# A nanobody against a YCII-related protein

The target is a YCII-related domain-containing protein from Aeromicrobium endophyticum, possibly just one domain of it.

Target sequence: MSLFMVQYAYSVGGEERQYVRPKHAGYLASLEESGALVLSGPYADGMGAVFLYRAVDREACESLVRADPFWQGGFVDEWSVREFLVGFGLPDETDRVVVPEGFVFEYPET

The site spans helical surfaces, a glycine-containing loop and an adjoining strand. The binder is a nanobody of 122 residues.

Starting binder: QVQLQESGGGLVQAGGSLRLSCAASGTISGIDLMGWYRQAPGKEREFVATIDSGGITFYADSVKGRFTISRDNAKNTVYLQMNSLKPEDTAVYYCAVRKSSPGDIRKVTSYWGQGTQVTVSS

Predicted complex (target, then binder):
Amino acid sequence: MSLFMVQYAYSVGGEERQYVRPKHAGYLASLEESGALVLSGPYADGMGAVFLYRAVDREACESLVRADPFWQGGFVDEWSVREFLVGFGLPDETDRVVVPEGFVFEYPET
Amino acid sequence: QVQLQESGGGLVQAGGSLRLSCAASGTISGIDLMGWYRQAPGKEREFVATIDSGGITFYADSVKGRFTISRDNAKNTVYLQMNSLKPEDTAVYYCAVRKSSPGDIRKVTSYWGQGTQVTVSS
């Protein structure tokens, strides 16, 4: 088993994506329960997200990405998969943030 | 680089069926997602259904159980079978395909059809 860091860049607008967010969250929750997802969350600017997957190889990790409702719905303009080697730290459970259903980030205009 | 030819729209009574087709041609290697989106007048475009290269399907809740997406890989064609149609399904339906570039960082290029009108009368 290896760790893979996956990043998304989302399409601008994001409104179509929010209707799929509950399915995306349910998918990630099932992967977290099975141990296939170590952590994930959106960037605070709303333009992307990070996922740390546990998979036997890169191709297995890519299959997890392609099964994501956000990827399946066509909302991802750019995605990357890179093997990740832990040097320091693991997230504490107290760092977990509950992302509300329908959450949409607003961009700074400055 | 990719051309899409849509067909199968039209006028149908509520409870009826239609089958949409979308054939992809041109530089079609690397297509990893095909699907359908719709837009009713005055509304935002709505996700309907997608199918990936491995045959995994995904549906919007509003159409699940009534619509079926399928794919003919030999013809590079995606189909949308729409059953039990409702007036709320009235929209222009767009076929879309997506290609991801190779490598560690994959840029997605999307190609869209011109749309086909589906009108469901009560």

Both chains are numbered sequentially, not by an antibody scheme. All structures and binding effects here come from computation, not experiment. Each candidate is made from, and compared with, the template: the best design so far.

## CDR contacts across the site

Does binding rise after F58L, R98P and G103Y?

Prediction: No, it falls sharply. In the template, binder F58 lies against target V20, K23, P69, Q72 and G73, while binder R98 and G103 hydrogen-bond to target G74 and R58. The candidate has no reliable pose, so the cause is unclear.

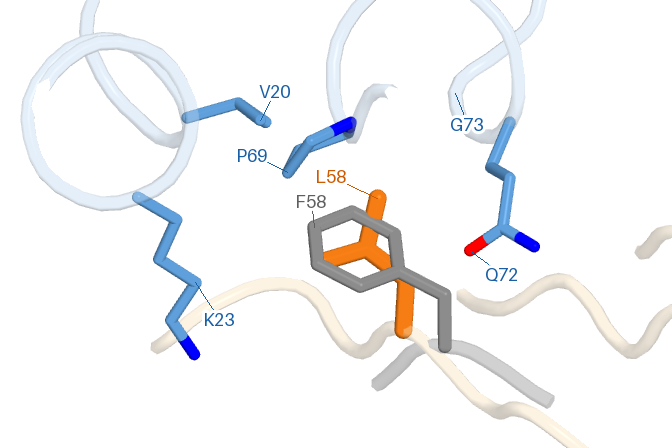
F58L beside target V20, K23, P69, Q72 and G73, with the old side chain gray, the new one orange and target residues blue. Only one of the repeated predictions is pictured each time, with dashes for its possible hydrogen bonds; the discussion ignores those that don't recur across predictions.

Can the F58I, Y59L variant out-bind the template?

Prediction: No, it falls short. Both CDR2 rings become aliphatic, though binder Y59 only grazes target K23. Losing the broad F58 contact may matter, but the model cannot place this candidate with confidence.

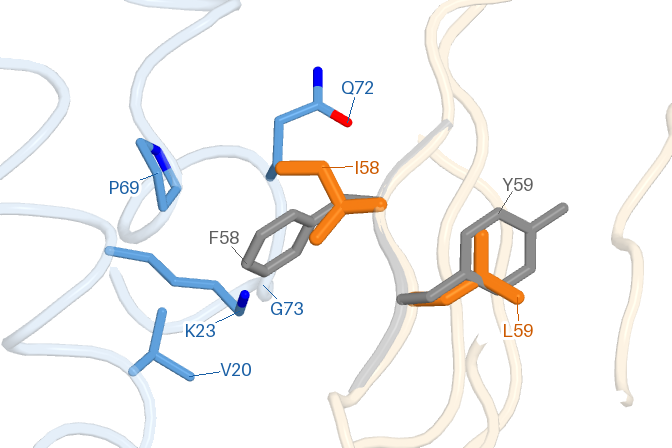
F58I and Y59L, overlaid on the template's pose, near target V20, K23, P69 and Q72.

Do I105Y, R106M and V108L make the binder bind better?

Prediction: No, it binds worse. This CDR3 stretch follows the target strand: binder I105 touches E78, while R106 and V108 pair backbones with W79 and D77. Methionine cannot keep R106's salt bridge to target E62, but the new pose is uncertain.

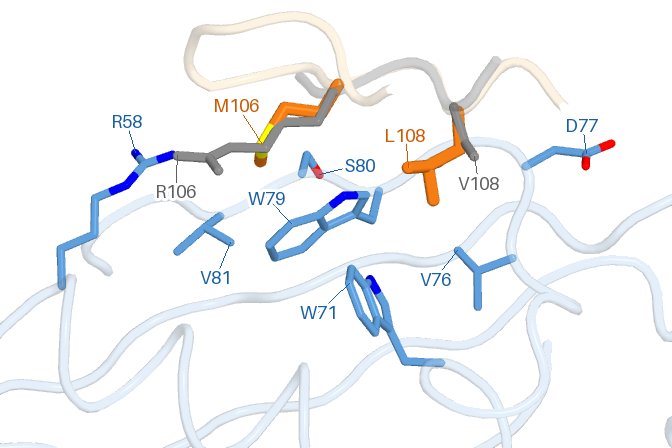
R106M and V108L near target W71, V76, D77 and W79.

Does binding rise after L33W, R98T and I105T?

Prediction: No, it drops steeply. Binder L33, in CDR1, rests on target W71, where tryptophan would need more room. The threonines shorten side chains that meet target G74 and E78. No trustworthy pose emerges to separate these effects.

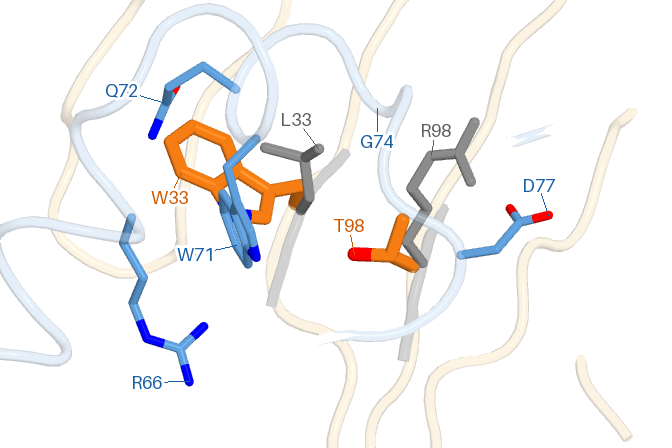
L33W and R98T, overlaid on the template's pose, near target W71, Q72 and G74.

Can the R98N, G103P, I105M variant out-bind the template?

Prediction: No, it falls far short. Asparagine has less reach than binder R98 toward target G74, and proline restricts a flexible glycine position. Either could disturb CDR3, as could the change opposite target E78, but the placement is unresolved.

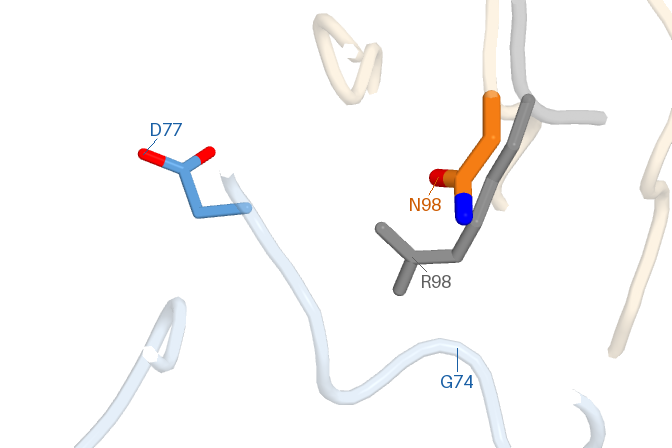
R98N near target G74 and D77.

## Around target W71, Q72 and G74

Do L33S and D52E make the binder bind better?

Prediction: No, it binds much worse. Serine offers target W71 less nonpolar surface, and glutamate lengthens the CDR2 side chain that hydrogen-bonds to target Q72. Without a dependable pose, both explanations are tentative.

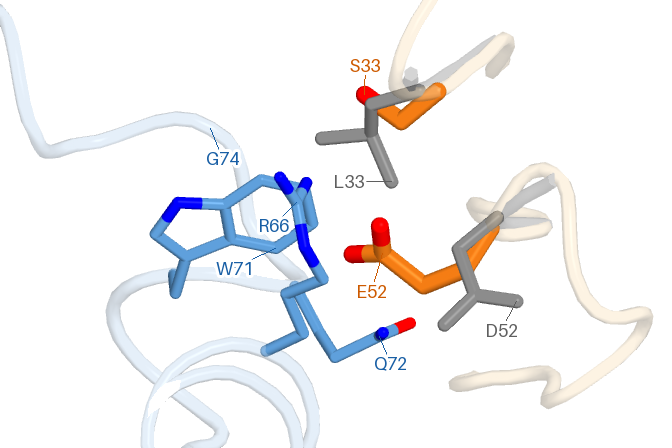
D52E and L33S, overlaid on the template's pose, near target R66, W71 and Q72.

Does binding rise after D52Y and S100I?

Prediction: No, it falls a long way. Two small polar binder residues, hydrogen-bonded to target Q72 and W79 respectively, become bulkier and more hydrophobic. The model finds no convincing arrangement for the complex.

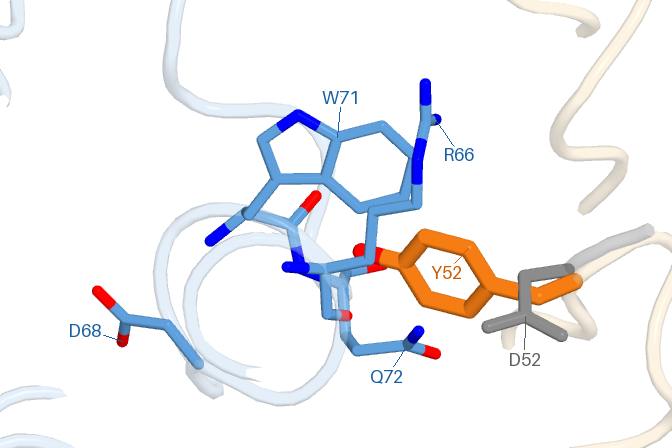
D52Y, overlaid on the template's pose, near target R66, W71 and Q72.

Can the D52E, Y59R, R98F variant out-bind the template?

Prediction: No, it trails badly. Phenylalanine cannot donate arginine's hydrogen bond to target G74, binder R59 puts positive charge near target K23, and the partner of target Q72 grows longer. Again, the pose is too doubtful to interpret.

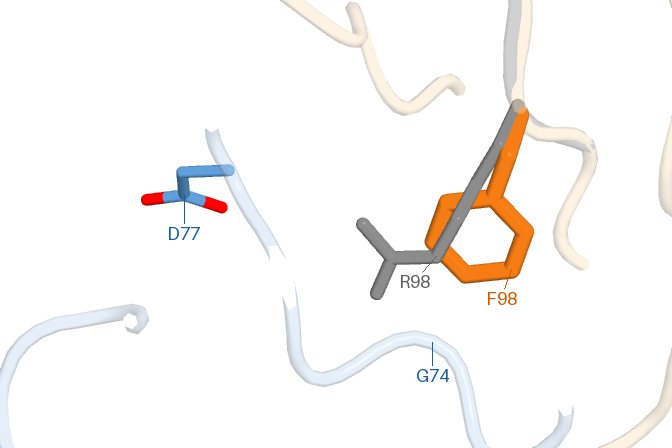
R98F, overlaid on the template's pose, near target G74 and D77.

Does R98K make the binder bind better?

Prediction: Yes, binding goes up. Lysine still rests against target G74, though it lacks arginine's hydrogen bond to that backbone here. The contacts do not explain the gain; a slimmer side chain that stays positive may fit better near target D77. R98K enters the template.

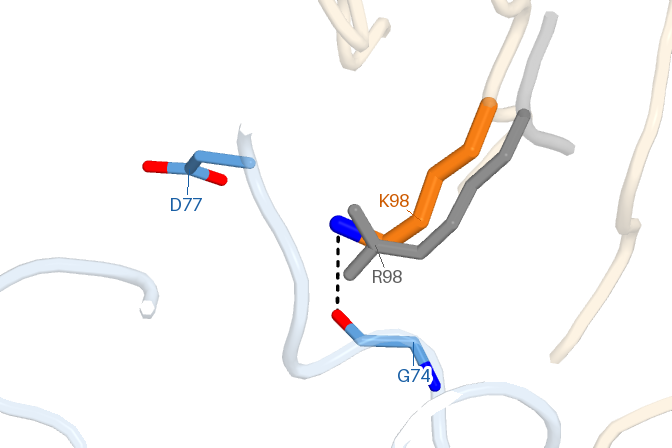
R98K near target G74 and D77.

## The helix face and the strand edge

Does binding rise after D32W and V108N?

Prediction: No, it falls sharply. Binder W32 still touches target W71 but cannot form the salt bridge to R66. Binder N108 keeps its backbone pairing with target D77. Elsewhere, binder D52, S100 and D104 lose polar contacts, suggesting a wider disturbance.

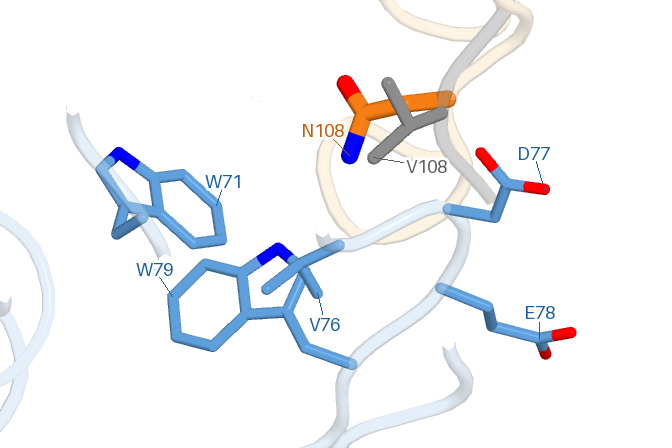
V108N near target W71, V76, D77 and W79.

Can the I56E variant out-bind the template?

Prediction: No, it roughly ties. Either side chain at this CDR2 position only brushes target Q72, so the new charge finds no partner. Binder D52 loses its hydrogen bond to Q72 at little apparent cost. The template keeps I56.

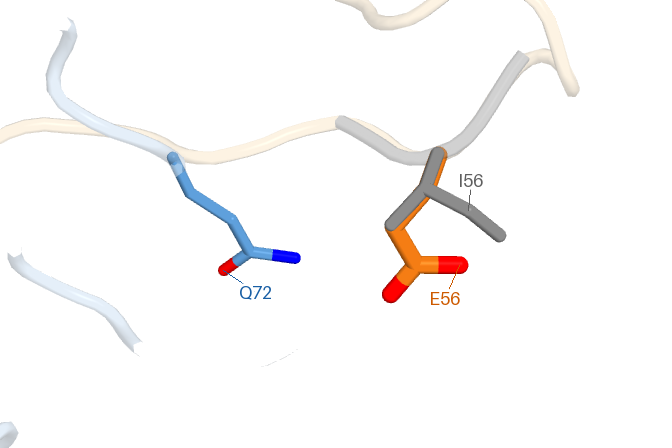
I56E near target Q72.

Do D32E, F58L and R106N make the binder bind better?

Prediction: Yes, binding improves. Binder E32 preserves the contacts with target R66 and W71, while L58 covers less of the helices than phenylalanine. Binder N106 gives up the bridge to target E62 but adds a hydrogen bond to W79's backbone and no longer sets positive charge beside target R58 and R66.

That relief may outweigh contacts lost by binder S100 and D104, though no substitution is tested alone. All three carry forward.

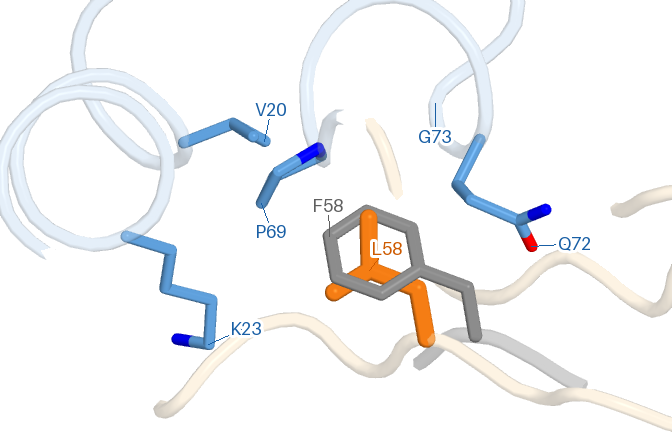
F58L near target V20, K23, P69, Q72 and G73.

Does binding rise after L33Y and V108N?

Prediction: No, it drops heavily. Binder residue 33 shifts from target Q72 to W71 and G74. Binder N108 adds a hydrogen bond to the backbone of target V76 but stops packing against D77. Both V108N candidates fare poorly, hinting at a nonpolar preference, although each carries another substitution.

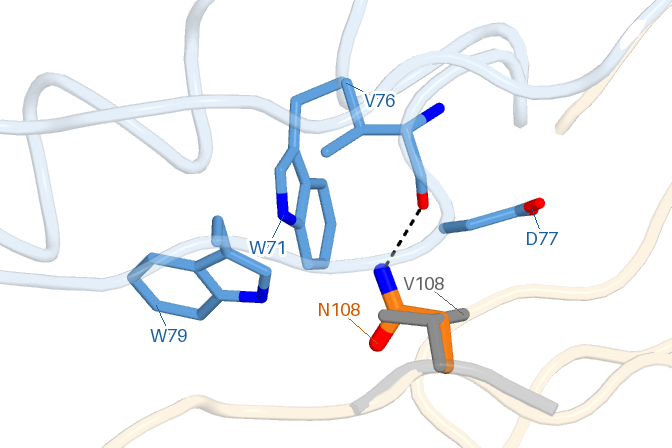
V108N near target W71, V76, D77 and W79.

Can the D52Y variant out-bind the template?

Prediction: No, it falls far short. Binder D52 both touches and hydrogen-bonds to target Q72, whereas tyrosine lies against R66 and W71 instead. Since the I56E candidate tolerates losing that bond, size may matter too, consistent with the poor showing of both D52E candidates.

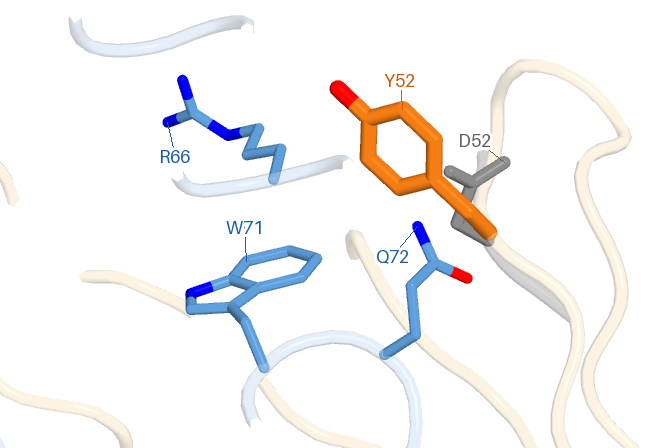
D52Y near target R66, W71 and Q72.

## The target strand and the R66 flank

Do K107R and V108M make the binder bind better?

Prediction: Yes, it binds more tightly. Binder R107 adds a salt bridge to its contact with target E78. Binder M108 keeps the backbone pairing with D77 and also reaches target W71, V76 and W79, a patch suited to a flexible nonpolar chain. Binder K98 gains a salt bridge to target D77. Credit cannot be divided, and both substitutions stay.

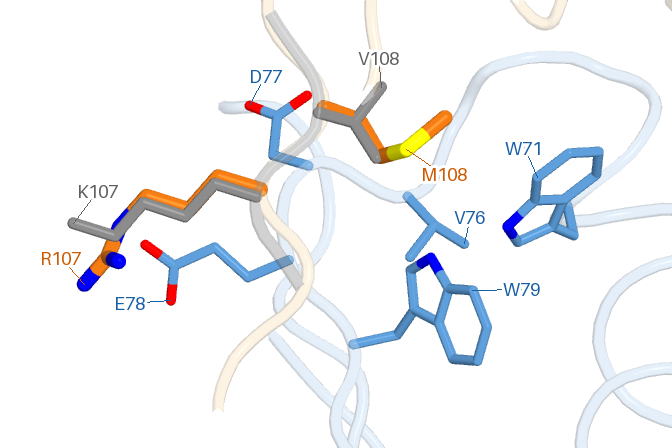
V108M and K107R near target W71, V76, D77, E78 and W79.

Does binding rise after I56R and D104R?

Prediction: Yes, it rises. Where isoleucine hardly meets the target, binder R56 lies along A67 and Q72 and hydrogen-bonds to the R66 backbone. Binder residue 104 only skims the surface before and after. The contacts point to R56, but the pair is tested, and carried forward, together.

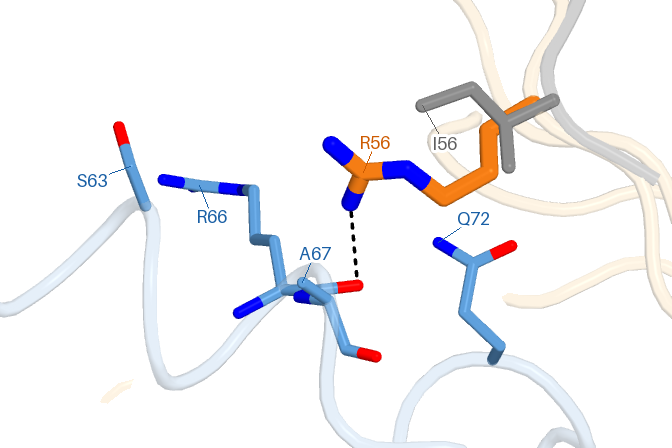
I56R near target S63, R66, A67 and Q72.

Can the L58F, N106D, R107H variant out-bind the template?

Prediction: No, it falls short. Binder F58 adds contact with target G73, but D106 loses one hydrogen bond to W79's backbone, plausibly because aspartate lacks an amide donor. Binder H107 trades the salt bridge with target E78 for a hydrogen bond. Binder L33, F47 and D52 also lose packing.

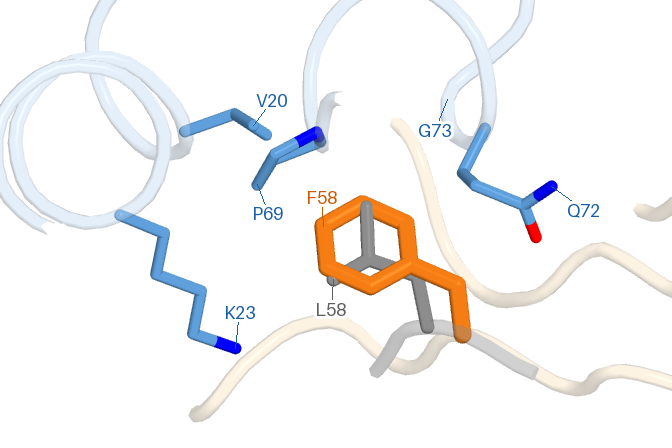
L58F near target V20, K23, P69, Q72 and G73.

Does E32T make the binder bind better?

Prediction: No, it binds worse. Short, neutral threonine loses the salt bridge to target R66 and scarcely reaches W71. Binder L33 also slips off W71, and framework E44 approaches the like-charged target E16. As with D32W, removing the acid appears costly.

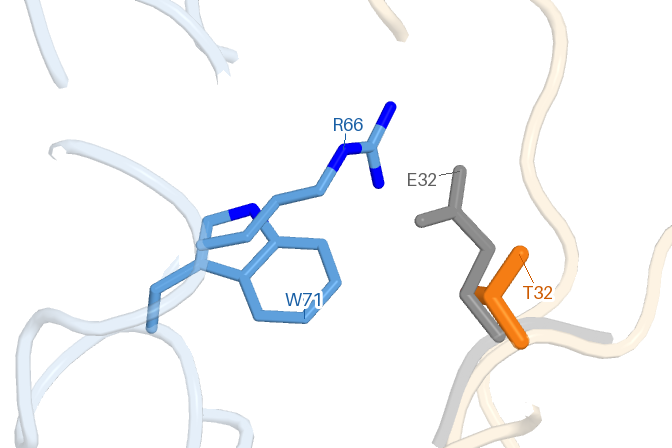
E32T near target R66 and W71.

## The whole interface

The best design is the template holding D32E, I56R, F58L, R98K, D104R, R106N, K107R and V108M. It has a confidently modelled interface and is predicted to bind far better than the starting nanobody.

Final binder: QVQLQESGGGLVQAGGSLRLSCAASGTISGIELMGWYRQAPGKEREFVATIDSGGRTLYADSVKGRFTISRDNAKNTVYLQMNSLKPEDTAVYYCAVKKSSPGRINRMTSYWGQGTQVTVSS

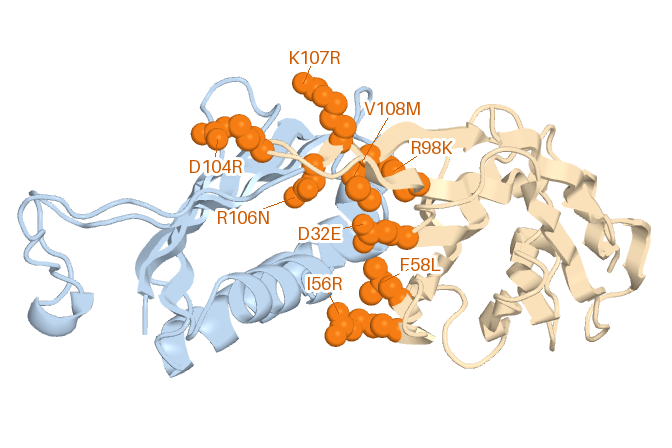
The final complex, with the target pale blue, the binder pale orange and side chains that differ from the start as orange spheres.

Along the target strand, the predictions favor CDR3 backbone pairing with D77 and W79, flanked by positive charge: binder K98 for target D77 and binder R107 for target E78. They favor neutral, hydrogen-bonding asparagine at binder position 106 and methionine at 108 against the two target tryptophans. Of these choices, only K98 is tested alone.

On the helices, they favor an acid at binder position 32 facing target R66, leucine at 33 against W71, and compact aspartate at 52 beside Q72. Binder R56 reaches the R66 backbone, and L58 suffices for the V20, K23 and P69 patch. Unchanged framework residues complete the interface: binder Y37 and F47 meet target G73, while R45 and D61 form salt bridges with target E16 and K23.

The clearest things to avoid are tyrosine at binder position 52 and loss of the acid at 32. On evidence from combined substitutions only, the predictions also disfavor aromatics or serine at 33, asparagine at 108, and uncharged residues at 98.